# Side-chain edits to a minibinder against an ASCH domain-containing protein

An isoleucine projects from a loop of the target, an ASCH domain-containing protein from Cytophagaceae, and two helices of a 71-residue minibinder meet around it. Nearby lie an aspartate, a pair of strand tyrosines and a second loop carrying proline, glycine and lysine. All structures and binding effects described here are computed, and none has been measured.

Target sequence: MTLGFRTKWGKPPRPTEFEEKILDGRKKHTLREDPKDRWKAGNSIQFVVGNRTKDRRQFATGECTATQSVYLYTEIDSGRIGIQVNGRTLNRQAIELFVLNDGFDSLVEFDNWFRPLIENAPGKLLIRKLIHWTNLRY

Starting binder: MTLREKMSRAIRRAAREVLGEGPESDAELKALFRQYRRENPDVPPATYDLAFNFALILRKMPLEEQERILR

Predicted starting complex, target first:
Amino acid sequence: MTLGFRTKWGKPPRPTEFEEKILDGRKKHTLREDPKDRWKAGNSIQFVVGNRTKDRRQFATGECTATQSVYLYTEIDSGRIGIQVNGRTLNRQAIELFVLNDGFDSLVEFDNWFRPLIENAPGKLLIRKLIHWTNLRY
Amino acid sequence: MTLREKMSRAIRRAAREVLGEGPESDAELKALFRQYRRENPDVPPATYDLAFNFALILRKMPLEEQERILR
Repeated sequence: MTLGFRTKWGKPPRPTEFEEKILDGRKKHTLREDPKDRWKAGNSIQFVVGNRTKDRRQFATGECTATQSVYLYTEIDSGRIGIQVNGRTLNRQAIELFVLNDGFDSLVEFDNWFRPLIENAPGKLLIRKLIHWTNLRY
Repeated sequence: MTLREKMSRAIRRAAREVLGEGPESDAELKALFRQYRRENPDVPPATYDLAFNFALILRKMPLEEQERILR
């Protein structure tokens, strides 16, 4: 199964470095829609940049080692992004690690990426599949 | 009672209070859940964050569907 990764993002656009981070082990997972529950442990992964463009390039292969259910929301008191994984609420330290393991340089970069998605989701609750390709688990 | 059961019960209780003549704006609803959190310090704070999200979802459903879900 194919996982496409953006190469640039933000305002102004900056390199995501997701390819490098996947290849050197810093990016250990990704958050994707999976409404038909297609992602399962054992699925092969084709890691791709430029997906659905003429510049499409596969840069690695891997295996889905696990999936976990993720809720992304905002805390009613602080407005900061909250994360539940398989129904377990991550504390602040665990959120910081989650953000780095998802390939973001900081909580600020993660927030800029996900906050619009959360605010536009039904009930302001973003539901995603966490797709793993390492032995990391939450 | 397990933590999961405690969370589920708190979410359903909080959401039930917005049915009928509850708060009409998101800001009023959020303030209500902040109040519930202060009144229930032994309940994990994320329970009220998710109860707010769930209440926003429920408020867009027909009343009969809301009552079925909140049983």

In the starting model, binder K30, R34 and F52 surround the isoleucine, target I76, while binder R34 and R37 form salt bridges with target D77. The binder's third helix runs across target Y73 to the loop holding G123 and K124. Each trial edits the best design so far and is compared with it.

## Trial 1: F52M

F52M is predicted to make the binder bind much worse. F52, in helix 3, packs against target I76, whereas the methionine variant cannot be placed reliably on the target. A flexible chain may be a poor substitute for a flat, rigid ring here. The starting design stays.

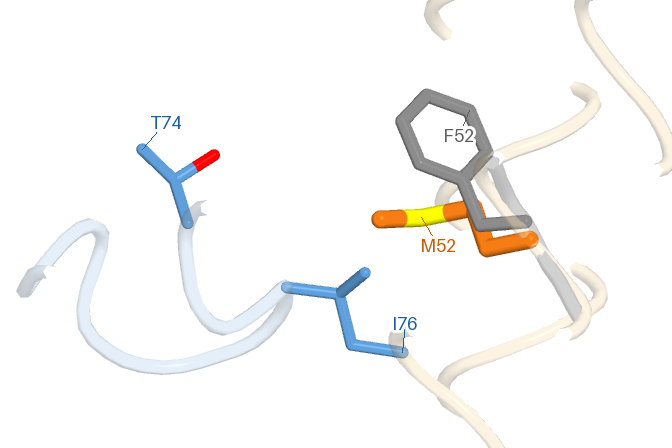
F52M beside target T74 and I76, with the variant laid onto the earlier pose, the old side chain gray, the new one orange and target residues blue. In every panel, a dashed line is a polar contact in that particular model; the description keeps to bonds found in a majority of the models.

## Trial 2: K30E

Engineered into the starting design, K30E greatly tightens predicted binding. Both lysine and glutamate at this helix 2 position pack against target I76, so the local contact does not explain the gain. Elsewhere, binder K6 gains a backbone hydrogen bond to target Y71, binder F54 settles against that tyrosine, and binder D49 packs on I76. Binder D26 loses its salt bridge to target K124. The benefit may come from this wider reseating, and K30E is carried forward.

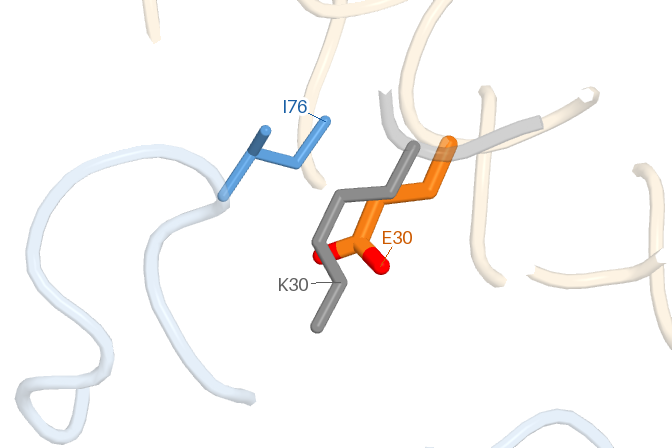
K30E beside target I76.

## Trial 3: K6G

The K6G variant is an equivalent binder in the prediction. Glycine at this loop position keeps the backbone hydrogen bond to target Y71 and adds one to Q84, suggesting that the lysine side chain is dispensable. Binder M1 gains packing on target S69, I127 and R128, while binder E30 leaves I76 and L50 leaves Y71. The edit is not adopted.

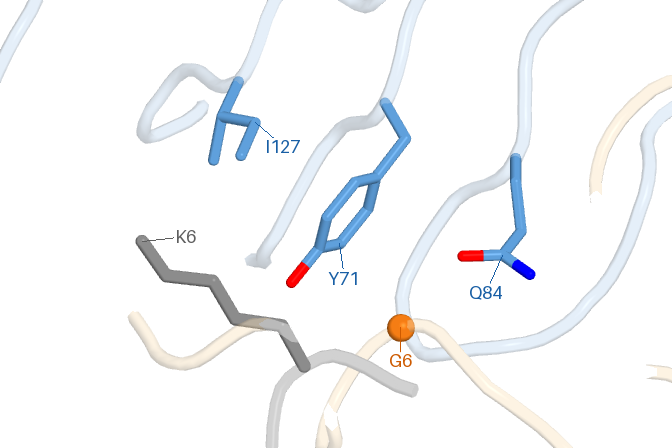
K6G with target Y71, Q84 and I127.

## Trial 4: K6L

K6L improves predicted binding. The backbone hydrogen bond to target Y71 persists, and no new contact accounts for the gain. Leucine may suit the nonpolar surroundings of target Y71 and I127 better than a charged lysine does. The best design so far now carries K6L and K30E.

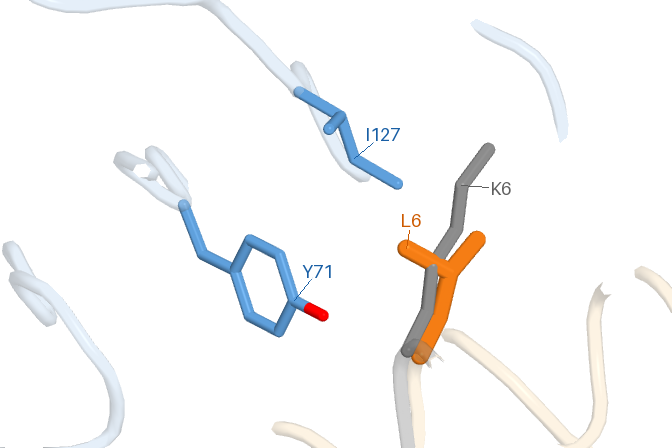
K6L with target Y71 and I127.

## Trial 5: V43I

Introducing V43I sharply loosens modelled binding. V43 lies in the loop before helix 3 and has no lasting contact with the target, yet isoleucine leaves the binder without a dependable pose. Interface contacts offer no explanation, although the extra methyl group could disturb the binder's own packing. Valine stays.

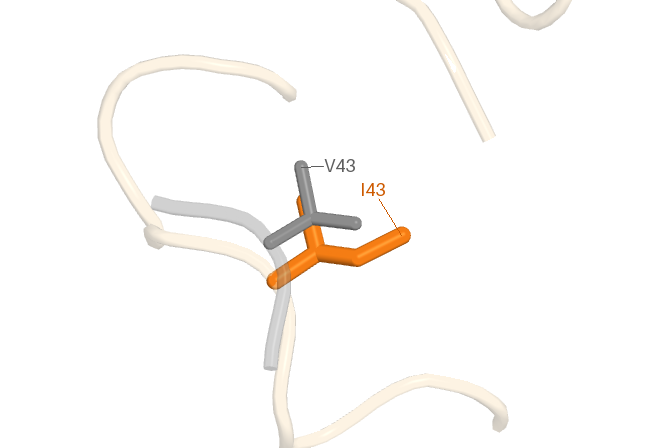
V43I, with no target residue close enough to be drawn.

## Trial 6: E30M+N53L+L56Y

The E30M+N53L+L56Y variant is a far weaker predicted binder, with no convincing placement on the target. Beforehand, binder E30 only grazes target I76, N53 hydrogen-bonds to the backbone of target G123 and packs on L125, and L56 rests on target G123 and K124. Leucine cannot supply the side-chain hydrogen bond, and tyrosine may crowd the loop, but the effects cannot be separated. The set is discarded.

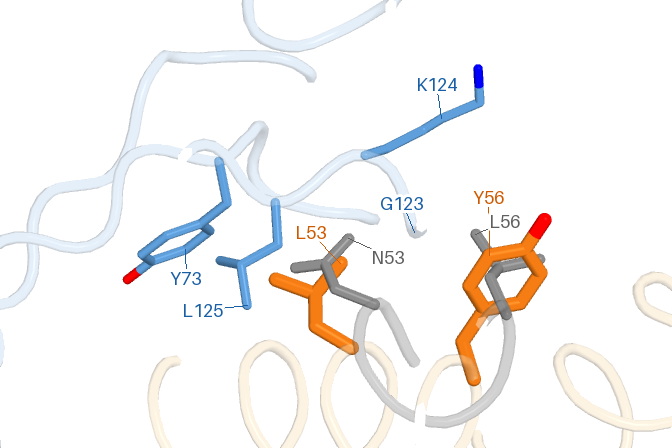
N53L and L56Y with target Y73, G123, K124 and L125.

## Trial 7: L6Y

L6Y makes the binder much worse in the model. Position 6 loses its backbone hydrogen bond to target Y71 and keeps no stable target contact. Binder L50 also leaves Y71, while R37 gains packing on target I76. The large ring may prevent the binder's loop from lying against the strand, and leucine is retained.

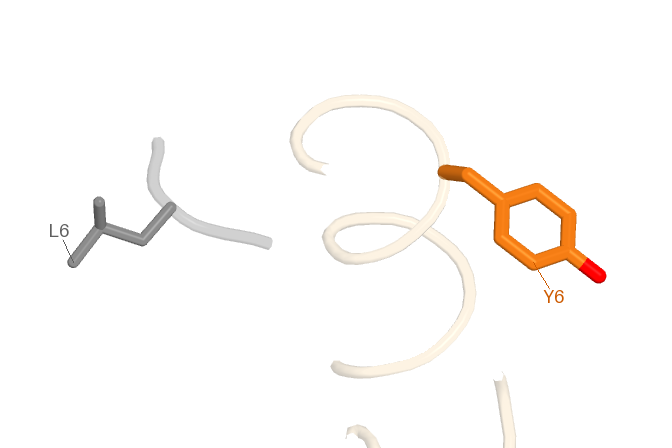
L6Y, with the old binder laid onto the new pose and no target residue near enough to be drawn.

## Trial 8: I57Q

Placed in the best design so far, I57Q severely weakens predicted binding. I57, in helix 3, packs on target P122 and G123, and with glutamine no trustworthy pose emerges. A proline ring and a glycine backbone plausibly suit a compact hydrocarbon better than a flexible, polar side chain. Isoleucine stays.

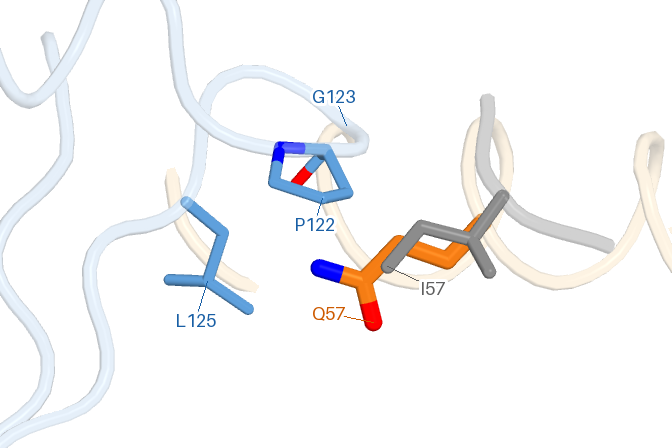
I57Q with target P122, G123 and L125, the variant laid onto the earlier pose.

## Trial 9: L6S+R38K+L50V

The L6S+R38K+L50V variant is expected to be a much weaker binder. S6 hydrogen-bonds to and packs on target Y71, and position 38 in helix 2 has no persistent target contact before or after. Binder L50 spans target Y71, Y73 and Q84, whereas the shorter valine reaches only Y73. Binder L56 also leaves target K124, I57 leaves G123, and D49 sits near the like-charged target E75. Poorer seating of helix 3 is a plausible cause, though no edit is isolated and none is kept.

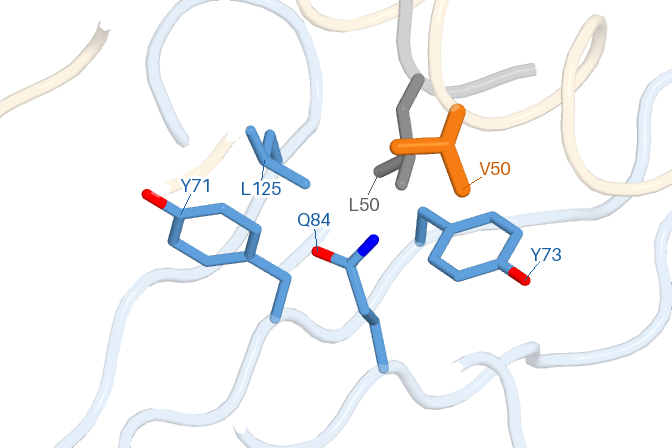
L50V with target Y71, Y73, Q84 and L125.

## Trial 10: G20A+E30K+N53S

G20A+E30K+N53S improves computed binding. Position 20 remains off the interface, where alanine may stabilize helix 1. The restored K30 packs on target I76, which the glutamate had come only to brush. S53 retains asparagine's hydrogen bond to the target G123 backbone and its packing on L125, using a smaller side chain.

No single edit can be credited, but glutamate at position 30 is evidently not required in this background. All three edits are carried forward, together with K6L.

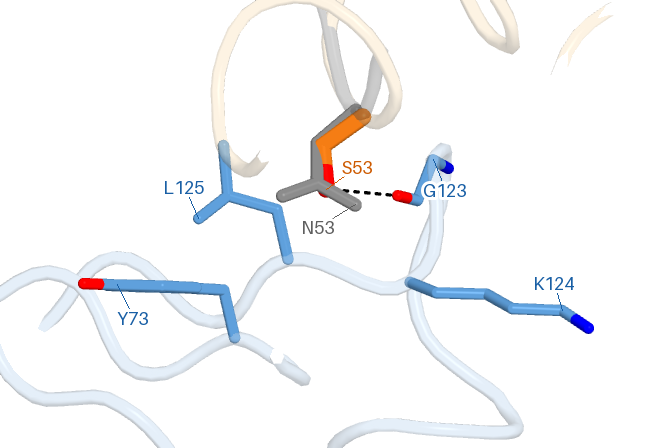
N53S with target Y73, G123, K124 and L125.

## Trial 11: D49G

The D49G edit greatly loosens predicted binding. D49, in helix 3, packs on target Y73 and E75 and hydrogen-bonds to the backbone of I76, whereas glycine scarcely reaches I76. Binder R34, R37 and L56 lose packing on target I76, D77 and K124, respectively, despite new packing by binder L6 and F33. The carboxylate probably anchors the helix by accepting a bond from the backbone amide, and glycine may also weaken the helix itself. Aspartate stays.

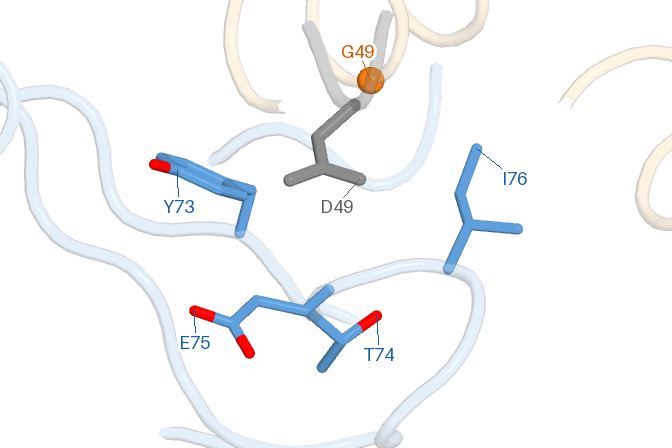
D49G with target Y73, T74, E75 and I76.

## Trial 12: R34K+Y48R+F52L

Against the best design so far, R34K+Y48R+F52L is a weaker predicted binder. K34 still packs on target I76 but lacks arginine's hydrogen bond to that backbone and its salt bridge to D77. In helix 3, R48 packs on I76, which tyrosine hardly touched, and forms its own bridge to D77. L52 keeps contact with I76 without a ring. Binder K30, R37 and L56 lose packing. A new salt bridge thus does not ensure a gain, and the set is dropped.

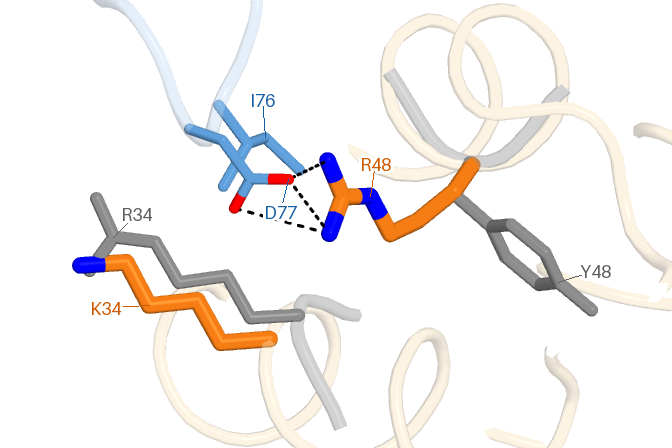
R34K and Y48R with target I76 and D77.

## Trial 13: F33L+R37I+I57R

F33L+R37I+I57R makes predicted binding worse. In helix 2, L33 packs on target I76 more closely than phenylalanine did, but I37 gives up arginine's packing and salt bridge with target D77. Binder R34 loses its bridge too. R57 keeps contact with target P122 and G123 while bringing a charge to a nonpolar spot. Either that charge or the lost pairing with D77 could contribute, and the edits are not kept.

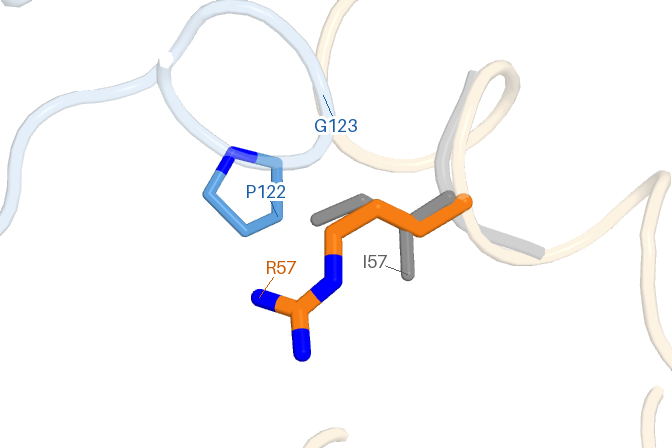
I57R with target P122 and G123.

## Trial 14: F54Y

Introducing F54Y markedly loosens modelled binding, by a large margin for one added hydroxyl. F54, in helix 3, packs on target Y71 and L125, whereas tyrosine holds only L125, and binder L50 also leaves Y71. The hydroxyl may find no room or polar partner in this patch. Phenylalanine stays.

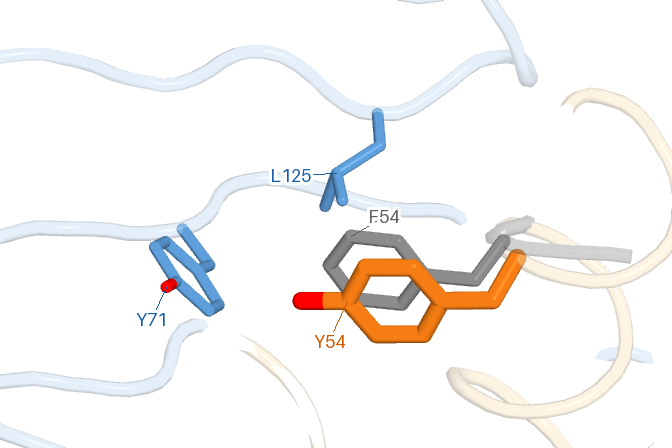
F54Y with target Y71 and L125.

## Trial 15: F52Y

The F52Y variant is predicted to bind about as well as the best design so far. Tyrosine packs on target I76 just as phenylalanine does. In contrast to position 54, this site appears to accommodate a hydroxyl while using the same ring surface. With no gain, F52 remains.

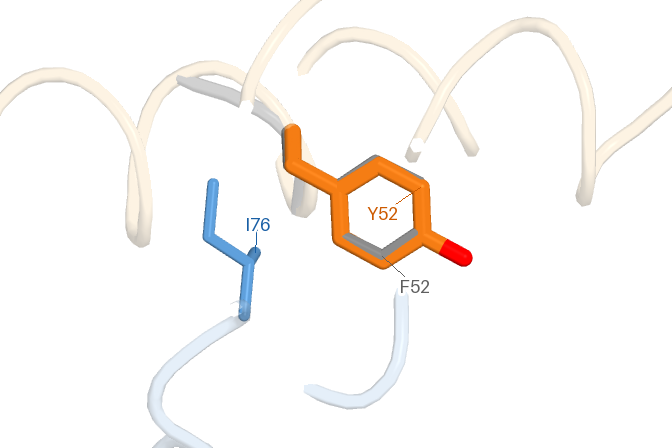
F52Y beside target I76.

## Trial 16: R34M

R34M makes little difference to predicted binding. Methionine preserves the packing on target I76 but forfeits the hydrogen bond to its backbone and the salt bridge to D77. Much of arginine's contribution may therefore come from its nonpolar stem, at least while binder R37 is available to pair with D77. The edit is not adopted.

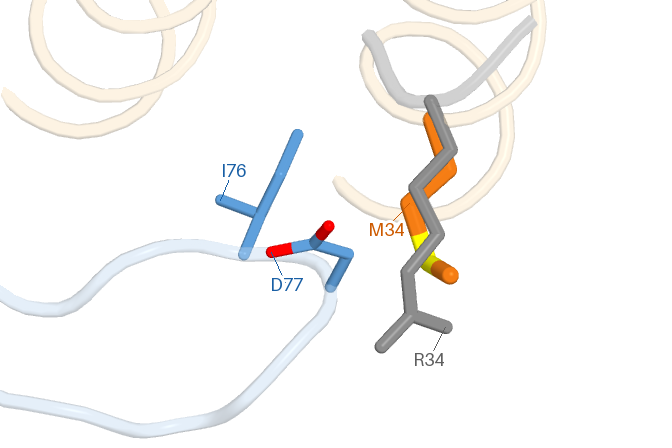
R34M with target I76 and D77.

## Trial 17: F52A

Built into the best design so far, F52A loosens computed binding. Alanine makes only glancing contact with target I76. Binder L29 and F33 now pack there, but R34 loses its I76 packing and D77 salt bridge, and L6 leaves target I127. The neighbors seem unable to replace the ring fully. Since methionine fared even worse in an earlier background, shape probably matters more than size alone. F52 stays.

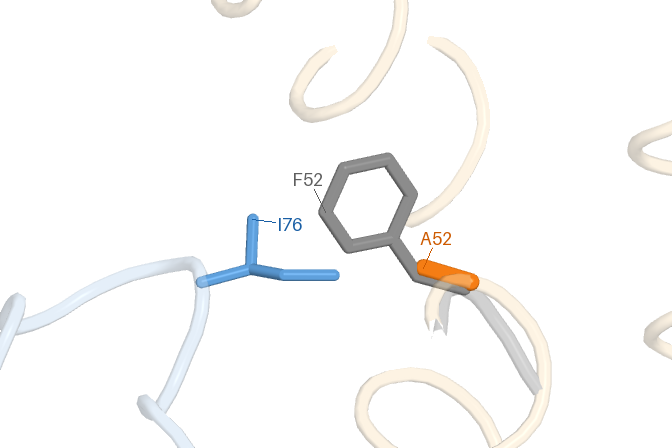
F52A beside target I76.

## Trial 18: L6I+R34K+D49T

The L6I+R34K+D49T variant is a far weaker binder in the prediction. I6 keeps the backbone hydrogen bond to target Y71 and packs there instead of on I127. K34 again retains only its packing on target I76. T49 lies against target Y73, E75 and I76 but lacks aspartate's bond to the I76 backbone, and binder L56 leaves target K124. The missing bond at position 49 echoes D49G, though the other edits may share the blame. None is kept.

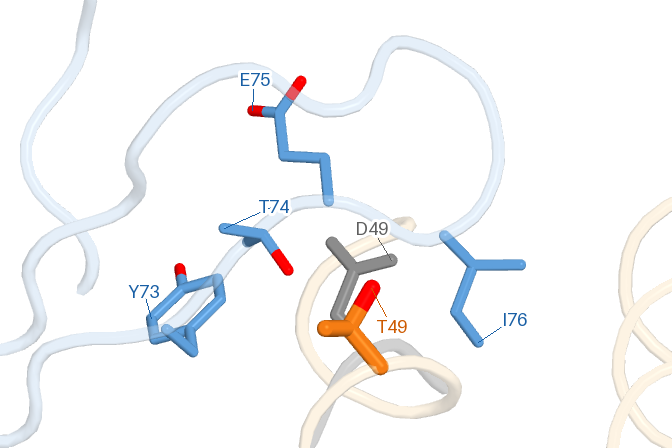
D49T with target Y73, T74, E75 and I76.

## Trial 19: L6R+D49K+L56F

L6R+D49K+L56F makes predicted binding much worse, leaving no reliable pose. Arginine puts a charge where L6 packs on target I127, lysine cannot accept the hydrogen bond that D49 takes from target I76, and phenylalanine adds bulk where L56 meets target G123 and K124. Any of these could be responsible, and the set is discarded.

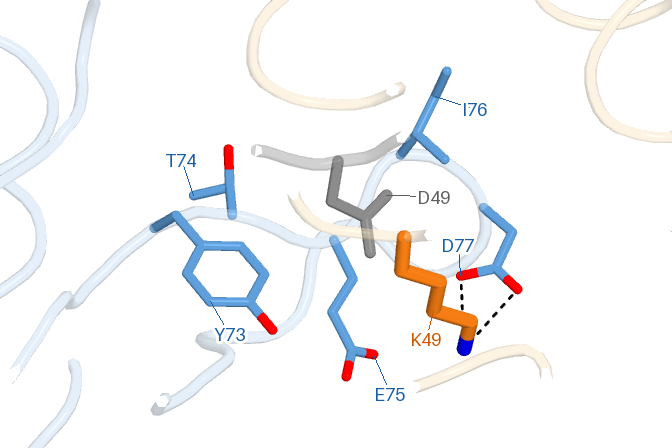
D49K with target Y73, T74, E75, I76 and D77.

## The resulting design

The best design overall comes from trial 10 and differs from the start by K6L+G20A+N53S, with position 30 back at lysine. It is predicted to bind far better than the starting design, and its interface is modelled with confidence.

Final binder: MTLRELMSRAIRRAAREVLAEGPESDAELKALFRQYRRENPDVPPATYDLAFSFALILRKMPLEEQERILR

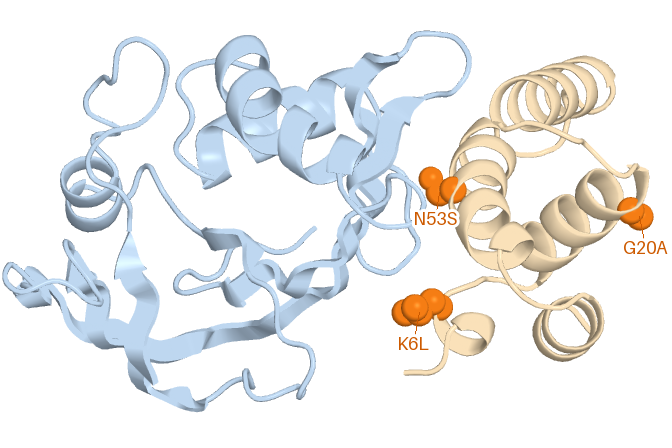
The whole final complex, with the target pale blue, the binder pale orange and the side chains that differ from the start as orange spheres.

## What the target wants from a binder

Around target I76, the predictions favor an aspartate at binder position 49 to hydrogen-bond to the backbone, and an aromatic ring, phenylalanine or tyrosine, at 52. Long side chains at 30 and 34 complete the packing, and methionine serves about as well as arginine at 34. Arginine at 37 pairs with target D77, although its contribution is never isolated.

Along the target's strands, the predictions favor nonpolar cover. Binder L50 spans target Y71, Y73 and Q84, F54 meets Y71 and L125, and L6 touches I127 while its backbone bonds to Y71. At the target loop from P122 to K124, they favor a small hydrogen-bonding residue such as serine at binder position 53, with aliphatic side chains at 56 and 57. The evidence for 50, 53 and 56 comes only from combined edits.

The predictions argue against glycine at binder position 49, methionine or alanine at 52, tyrosine at 6 or 54, and glutamine at 57. They also favor keeping valine at 43, where even a small enlargement away from the interface costs the binder its modelled pose.